Engineer: What is the target?

Analyst: A DUF771 domain-containing protein from Sporolactobacillus, possibly just one domain of it.

Engineer: And the site?

Analyst: A surface formed by helices and a loop. Every structure and outcome here is a model's prediction, not a measurement.

Engineer: The target sequence is: MEQDKTFWNFKDLEQHTGYKYLWLTRNILFRPEWRKKLDADNGGPVFYPRRPGQRWKFIAEPMEQFLKDNFKDLFREAG

The starting antibody Fv is: VH: EVKLLESGGGLVKPGGSLKLSCTASGITFSDDEMSWVRQIPEKRLEWVASISNNGNTKYPDSVAGRFTISRDNVRNILYLQMSSLRSEDTALYYCARNSAFAYWGQGTLVTVSS VL: DIVMTQAAFSNPVTLGTSASISCRSTKSDPKLSPSDELYWYLQKPGQSPQLLIYQLIIRASGVPNRFSSSGSGTDFTLRISRVEAEDVGVYYCAQDNGTYFTFGGGTKLEIK

In silico complex, binder last:
């Protein structure tokens, strides 16, 4: 059931995608249409920092699945 | 409404000691990281000490072994015990709450001079 | 080991125009993304510092959206659109690498 890394920090996301913090936040994580699906408050895999001192956290398996399922749409809209 | 108020600053000779206090009102003091940050007036800010809610402490090399941060979670008081004070320790000392320093007090002035 | 460098002064700005404040670090902590742990503070004249931005781009509560921050690697910028008189003060960047919390030297924003 659980993998050897159940949660990712932001560095893990950067390593798995090959993109950096500003690109990922601008093009994926803070786009309203993606945030609706990704935000843990809506049942998604991403714990967005809501207050100072909170860190980004990702549930690894569903986050990876989201990236795979939406790959073409996520990376086409970057232009 | 979080309010932080520092006290205990003053004039002290090199090699002397001084203990600073910071009182806090607010429910989350015991759940939060607390820190001391100092400033030469209207110049450089320098982090001085942090203490987690679990009591773990951190210090920069500039003060390690000379300064001790502690907290009283019952009374919501943060302390900084300063020893072996040097002229370069002269600064306005702020109490700050949260690991990102989201809340700051007004500061208490420490002057180390002969 | 991390040094955060800022120019001491920005160019004076006219009210209602945009300003940019630059910050440069000497290197990234390989354990933490530097962009995760970059902060901006404002110290208005006669006041304590106040948090503006954490996690490189996230505005603290009550900070208007005319403040924005960007950067990558070692170069970071705070942008202020439609500068108001209340924006006067010294802006500090800072980085937390897990071992040290390090402030830049501060950049004074002046109104023309």
């Amino acid at each position: 059931m659980e993998q050897d890394k159940t949660f990712w920090n932001f560095k893990d996301l950067e390593q798995h995608t090959g993109y950096k913090y500003l690109w990922l936040t601008r093009n994926i994580l803070f786009r309203p249409e993606w945030r609706k699906k990704l935000d843990a408050d809506n049942g998604g895999p991403v714990f967005y920092p809501r207050r100072p001192g909170q860190r980004w956290k990702f549930i690894a398996e569903p986050m990876e699945q989201f990236l795979k399922d939406n790959f073409k749409d996520l990376f086409r809209e970057a232009g | 409404e979080v309010k932080l108020l520092e006290s205990g600053g003053g004039l002290v000779k090199p090699g002397g000691s001084l203990k600073l206090s910071c009182t806090a009102s607010g429910i989350t003091f015991s759940d939060d990281e607390m820190s001391w940050v100092r400033q030469i007036p209207e110049k450089r800010l320098e982090w001085v000490a942090s203490i987690s809610n679990n009591g773990n402490t951190k210090y920069p090399d500039s003060v390690a072994g000379r300064f001790t941060i502690s907290r009283d979670n019952v009374r919501n008081i943060l302390y900084l015990q300063m020893s072996s004070l040097r002229s370069e320790d002269t600064a306005l000392y702020y109490c700050a709450r949260n690991s990102a320093f989201a809340y700051w007090g007004q500061g208490t002035l420490v002057t180390v001079s002969s | 080991d991390i040094v955060m460098t800022q120019a001491a002064f920005s160019n004076p700005v006219t009210l209602g125009t945009s300003a940019s404040i630059s910050c440069r670090s000497t290197k990234s902590d390989p354990k933490l993304s530097p962009s995760d742990e970059l902060y901006w503070y404002l110290q208005k004249p006669g006041q304590s510092p106040q948090l503006l931005i954490y996690q490189l781009i996230i505005r603290a509560s009550g900070v208007p959206n005319r403040f924005s921050s960007s950067g990558s690697g070692t170069d970071f910028t705070l942008r202020i659109s439609r500068v108001e008189a209340e924006d006067v003060g010294v802006y500090y960047c800072a980085q937390d690498n897990g071992t040290y919390f390090t402030f830049g030297g501060g950049t004074k924003l002046e109104i023309k």

H: and L: mark its heavy and light chains, each numbered sequentially; target residues have no prefix. In the first round, do L:S35→T and L:I57→D strengthen the hold on the target?

Analyst: No, predicted binding weakens. Neither design has a reliable pose, so contacts cannot explain it. The start remains our template, the best design so far.

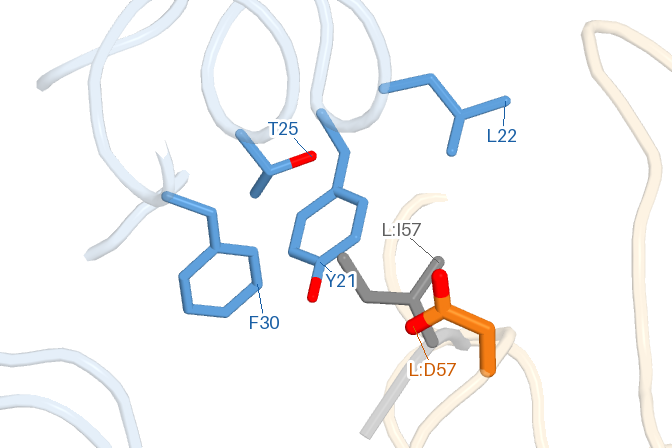
L:I57→D near Y21, L22, T25 and F30, with old side chains gray, new ones orange and target residues blue. Throughout, dashed lines are the polar contacts of just the one model drawn; the text follows the consensus of the predictions, so the two can differ.

Engineer: Do L:D36→E and L:E37→R, in CDR-L1, tighten or loosen the modelled complex?

Analyst: They loosen it. One acid lengthens and the other becomes a base, but the pose is still too uncertain to interpret.

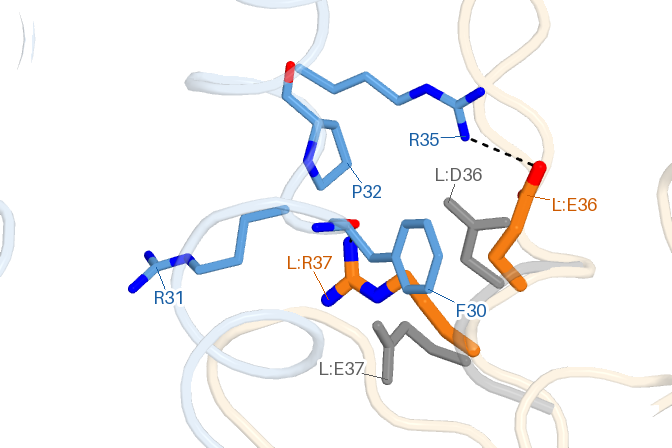
L:D36→E and L:E37→R with F30, R31, P32 and R35.

Engineer: Are H:S30→D and L:P30→D worth keeping?

Analyst: Yes, predicted binding improves, and both enter the template. A credible pose emerges, although neither aspartate, in CDR-H1 or CDR-L1, holds a consistent contact. Added negative charge may suit this arginine-rich site, but neither substitution can be credited alone.

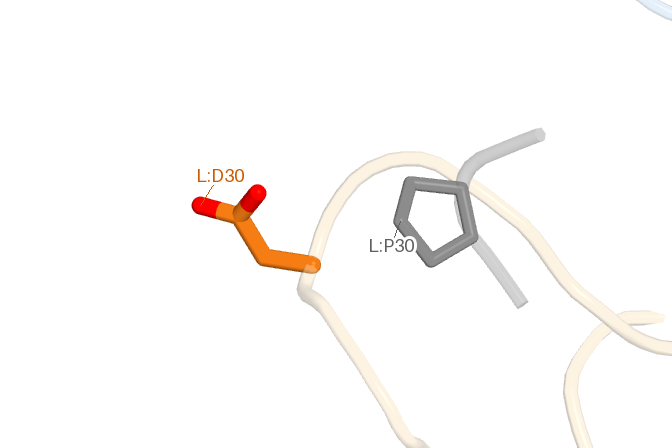
L:P30→D, with no target residue close enough to draw.

Engineer: How would you classify L:L56→N with L:I57→K?

Analyst: Strongly affinity-reducing, by prediction. In the template's CDR-L2, L:L56 rests against Y21, and L:I57 against Y21, T25 and F30. The variant has no dependable pose, plausibly because polar side chains suit this hydrophobic patch poorly.

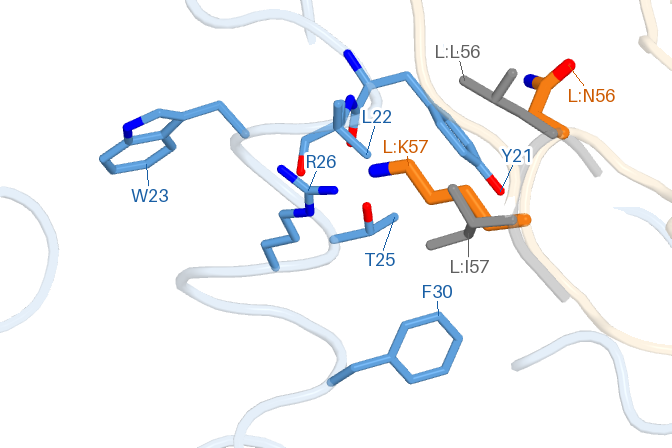
L:L56→N and L:I57→K with Y21, L22, T25 and F30.

Engineer: How does H:D32→Y affect the thermodynamic favourability of binding?

Analyst: It drops sharply in the model, and the pose becomes uncertain. This CDR-H1 aspartate has no stable target contact to lose, so the cause is unclear; its charge or small size may matter indirectly.

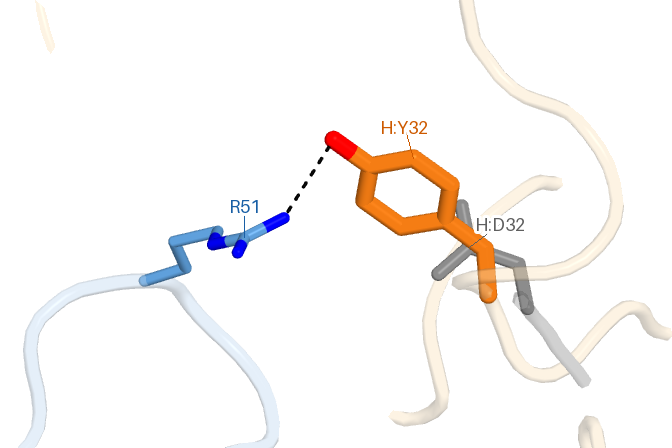
H:D32→Y near R51.

Engineer: Do L:Y54→L and L:L56→I make a better binder than the template?

Analyst: No, a much poorer one is predicted, with no reliable pose. The framework residue L:Y54 lies against R51 and P52, and L:L56 against Y21. Both replacements are hydrophobic, so shape may matter, though their effects cannot be separated.

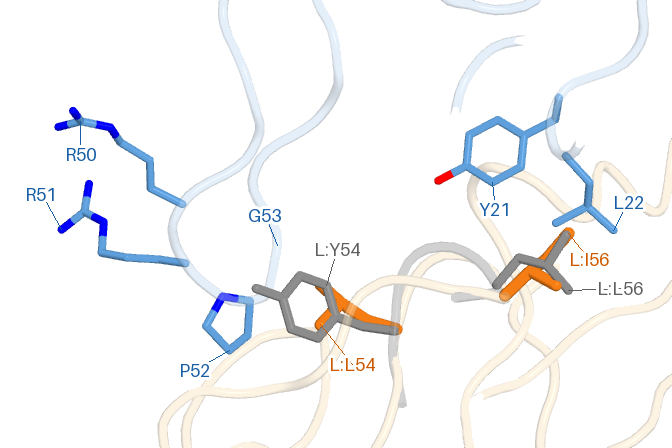
L:Y54→L and L:L56→I with Y21, R51 and P52.

Engineer: Do H:A100→P and L:I57→L strengthen binding?

Analyst: No, computed binding weakens and the pose loses definition. H:A100, in CDR-H3, sits against P52, and proline could distort that CDR. Leucine's different branching could also fit Y21, T25 and F30 less well.

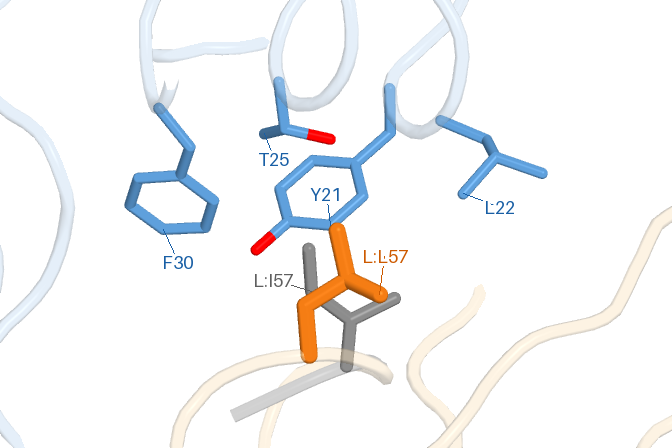
L:I57→L with Y21, L22, T25 and F30.

Engineer: Does L:D36→N tighten or loosen the complex?

Analyst: Neither; predicted binding is about the same. Both side chains lean on Y21, which suggests the charge is dispensable. The template stands.

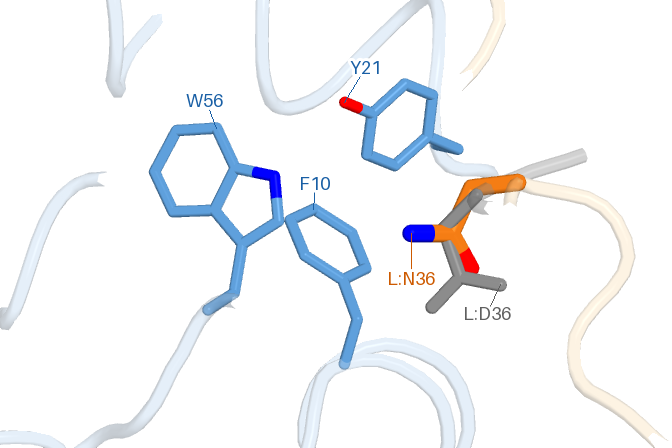
L:D36→N with F10, Y21 and W56.

Engineer: Would H:N98→I with L:D96→E be worth adopting?

Analyst: No, predicted binding declines steeply, leaving no trustworthy pose. H:N98, in CDR-H3, nestles against P52 and hydrogen-bonds to its backbone, which an isoleucine side chain cannot do. L:D96, in CDR-L3, forms a salt bridge with R55, and glutamate has a longer reach. Either could be responsible.

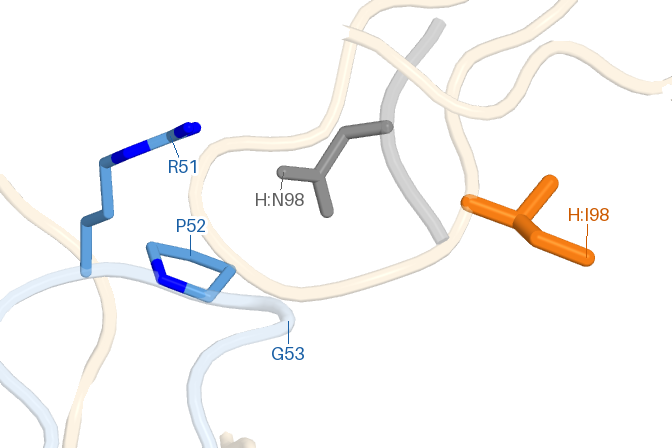
H:N98→I with R51, P52 and G53.

Engineer: How would you classify L:I58→F?

Analyst: Strongly affinity-enhancing in the prediction, so it joins the template. Isoleucine at this CDR-L2 position meets only F30, while phenylalanine also reaches P49 and W56. The larger ring probably buries more nonpolar surface, outweighing a lost hydrogen bond from L:Q55 to the backbone of Q54.

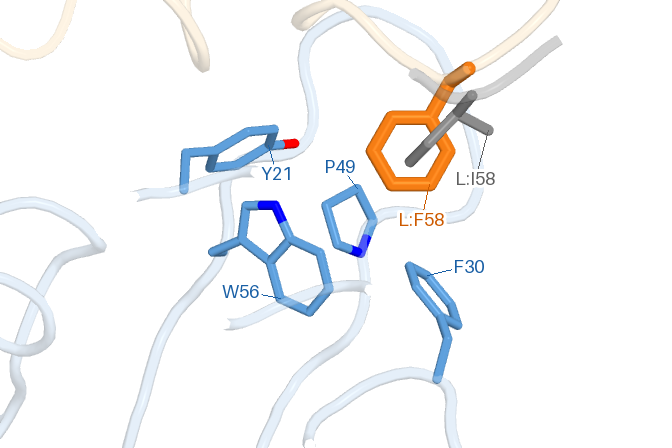
L:I58→F with Y21, F30, P49 and W56.

Engineer: What does L:S35→F do to the favourability of binding?

Analyst: It goes down in the model. Both serine and phenylalanine contact Y21 from CDR-L1, and L:L56 even gains contact with L22. The contacts don't account for the decline.

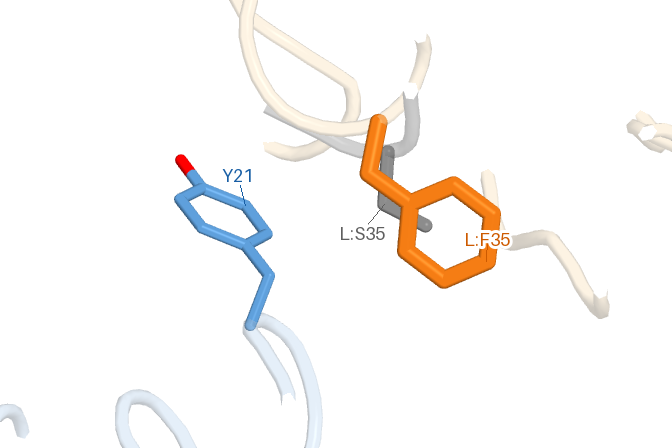
L:S35→F beside Y21.

Engineer: Is the L:I57→N version a better binder than the template?

Analyst: No, it is predicted to be far poorer, without a settled pose. This round isolates L:I57, and suggests that Y21, T25 and F30 need a nonpolar partner that a polar amide cannot replace.

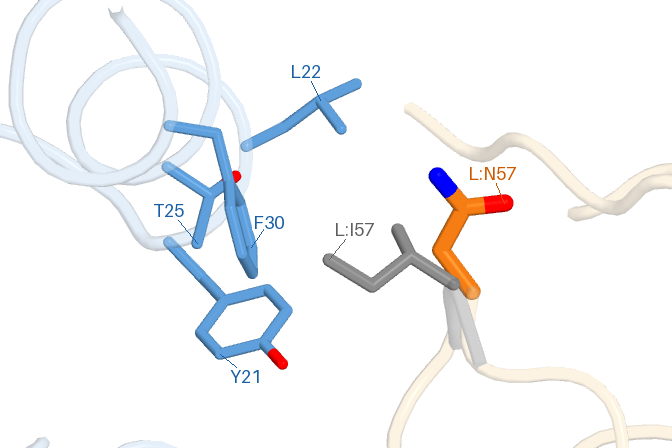
L:I57→N with Y21, L22, T25 and F30.

Engineer: Do L:D30→Y and L:Y39→M strengthen the hold?

Analyst: No, predicted binding gets much weaker. In CDR-L1, the new tyrosine only grazes K11, where aspartate had no lasting contact, and methionine loses L:Y39's light touch on R55. Such small contact changes hardly explain so large a fall; charge or CDR shape may contribute.

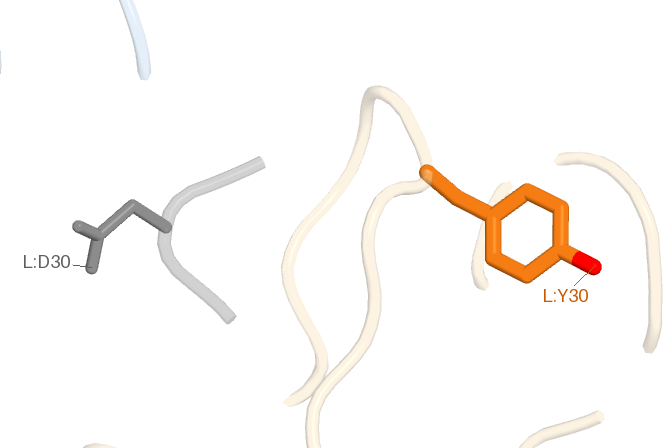
L:D30→Y, with no target residue within drawing range.

Engineer: Does L:D36→I tighten or loosen the modelled complex?

Analyst: Neither, so the template stays. Isoleucine keeps Y21 and adds F10, H:F29 meets R51, and L:Q55 regains its hydrogen bond to the Q54 backbone. Extra contacts evidently need not bring a gain.

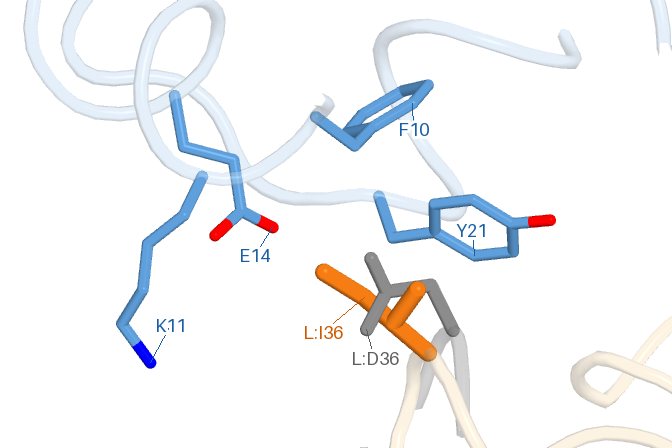
L:D36→I with F10, K11, E14 and Y21.

Engineer: Is L:D96→N worth keeping?

Analyst: Yes, predicted binding improves, and it goes into the template. The salt bridge with R55 gives way to a glancing contact, so the contacts don't explain the gain. Perhaps, with L:E37 also pairing with R55, a second acid costs more to desolvate than it returns.

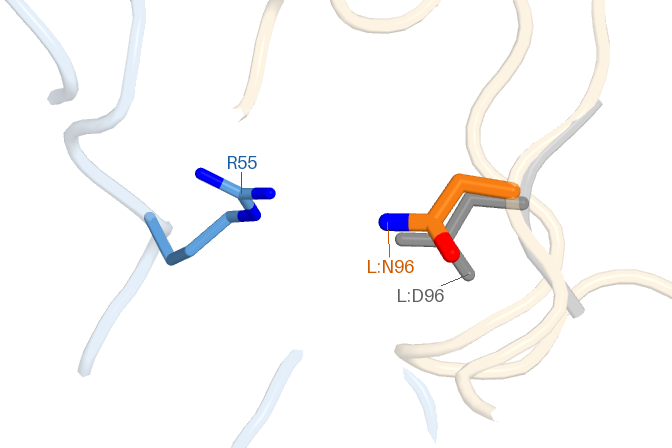
L:D96→N beside R55.

Engineer: How would you classify L:P34→D with L:E37→Y?

Analyst: Affinity-reducing, as modelled. Neither residue at L:34 engages the target consistently. Tyrosine still lies against R55 but loses glutamate's salt bridge, a likely cost, although removing proline could also alter CDR-L1.

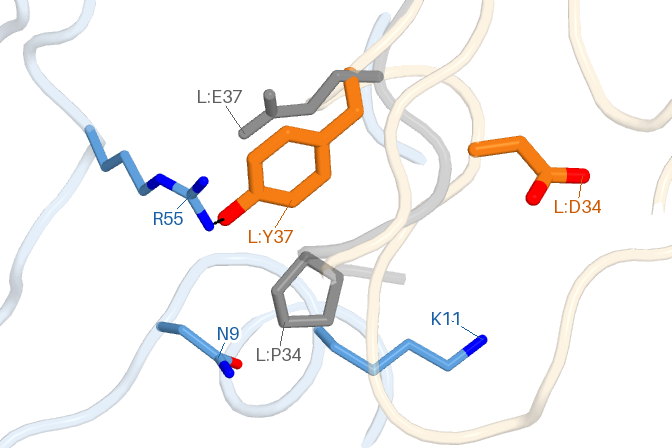
L:P34→D and L:E37→Y with N9, K11 and R55.

Engineer: How is favourability affected by L:L32→E with L:F58→L?

Analyst: It is predicted to fall. In CDR-L1, glutamate trades a faint contact with K11 for a salt bridge with K20, and L:Y54 gains a hydrogen bond to the R50 backbone. Leucine at L:58 keeps F30 and P49 but no longer reaches W56, which may outweigh those gains.

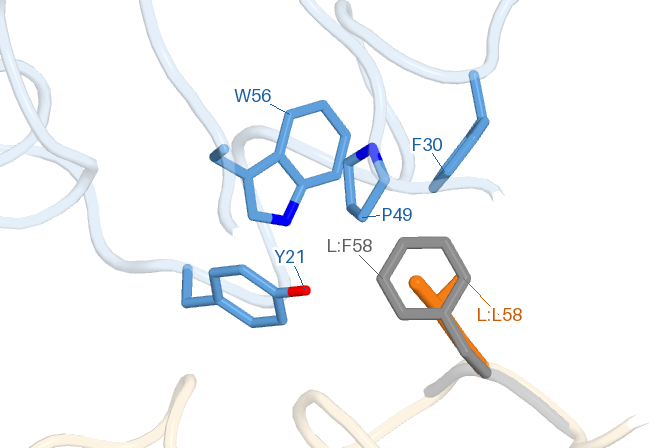
L:F58→L with Y21, F30, P49 and W56.

Engineer: Which design comes out best overall?

Analyst: The template carrying H:S30→D, L:P30→D, L:I58→F and L:D96→N: VH: EVKLLESGGGLVKPGGSLKLSCTASGITFDDDEMSWVRQIPEKRLEWVASISNNGNTKYPDSVAGRFTISRDNVRNILYLQMSSLRSEDTALYYCARNSAFAYWGQGTLVTVSS VL: DIVMTQAAFSNPVTLGTSASISCRSTKSDDKLSPSDELYWYLQKPGQSPQLLIYQLIFRASGVPNRFSSSGSGTDFTLRISRVEAEDVGVYYCAQNNGTYFTFGGGTKLEIK

It is predicted to bind far better than the start, with moderate confidence in the interface. Here H:D30 forms a salt bridge with R51 and a hydrogen bond to Q54.

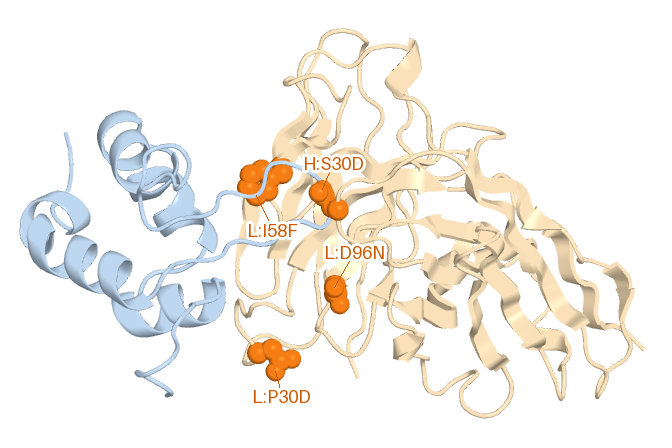
The whole final complex, with the target pale blue, the binder pale orange and side chains that differ from the start as orange spheres.

Engineer: So what does this target want from a binder?

Analyst: The predictions favour a shaped hydrophobic surface on CDR-L2: leucine at L:56 against Y21, isoleucine at L:57 against Y21, T25 and F30, and an aromatic ring at L:58 spanning F30, P49 and W56. The clearest single-substitution evidence is for the last two.

Around P52, they favour keeping L:Y54, L:L51, the small H:A100 and H:A102, and the hydrogen-bonding H:N98. The arginines take well-placed acids, H:D30 for R51 and L:E37 for R55, while H:S99 hydrogen-bonds to R55 and neutral asparagine beats aspartate at L:96.

They argue against polar residues on the hydrophobic patch and bulky aromatics at H:32 or L:35. L:36 tolerates different chemistries, and an added contact or salt bridge does not by itself promise better predicted binding.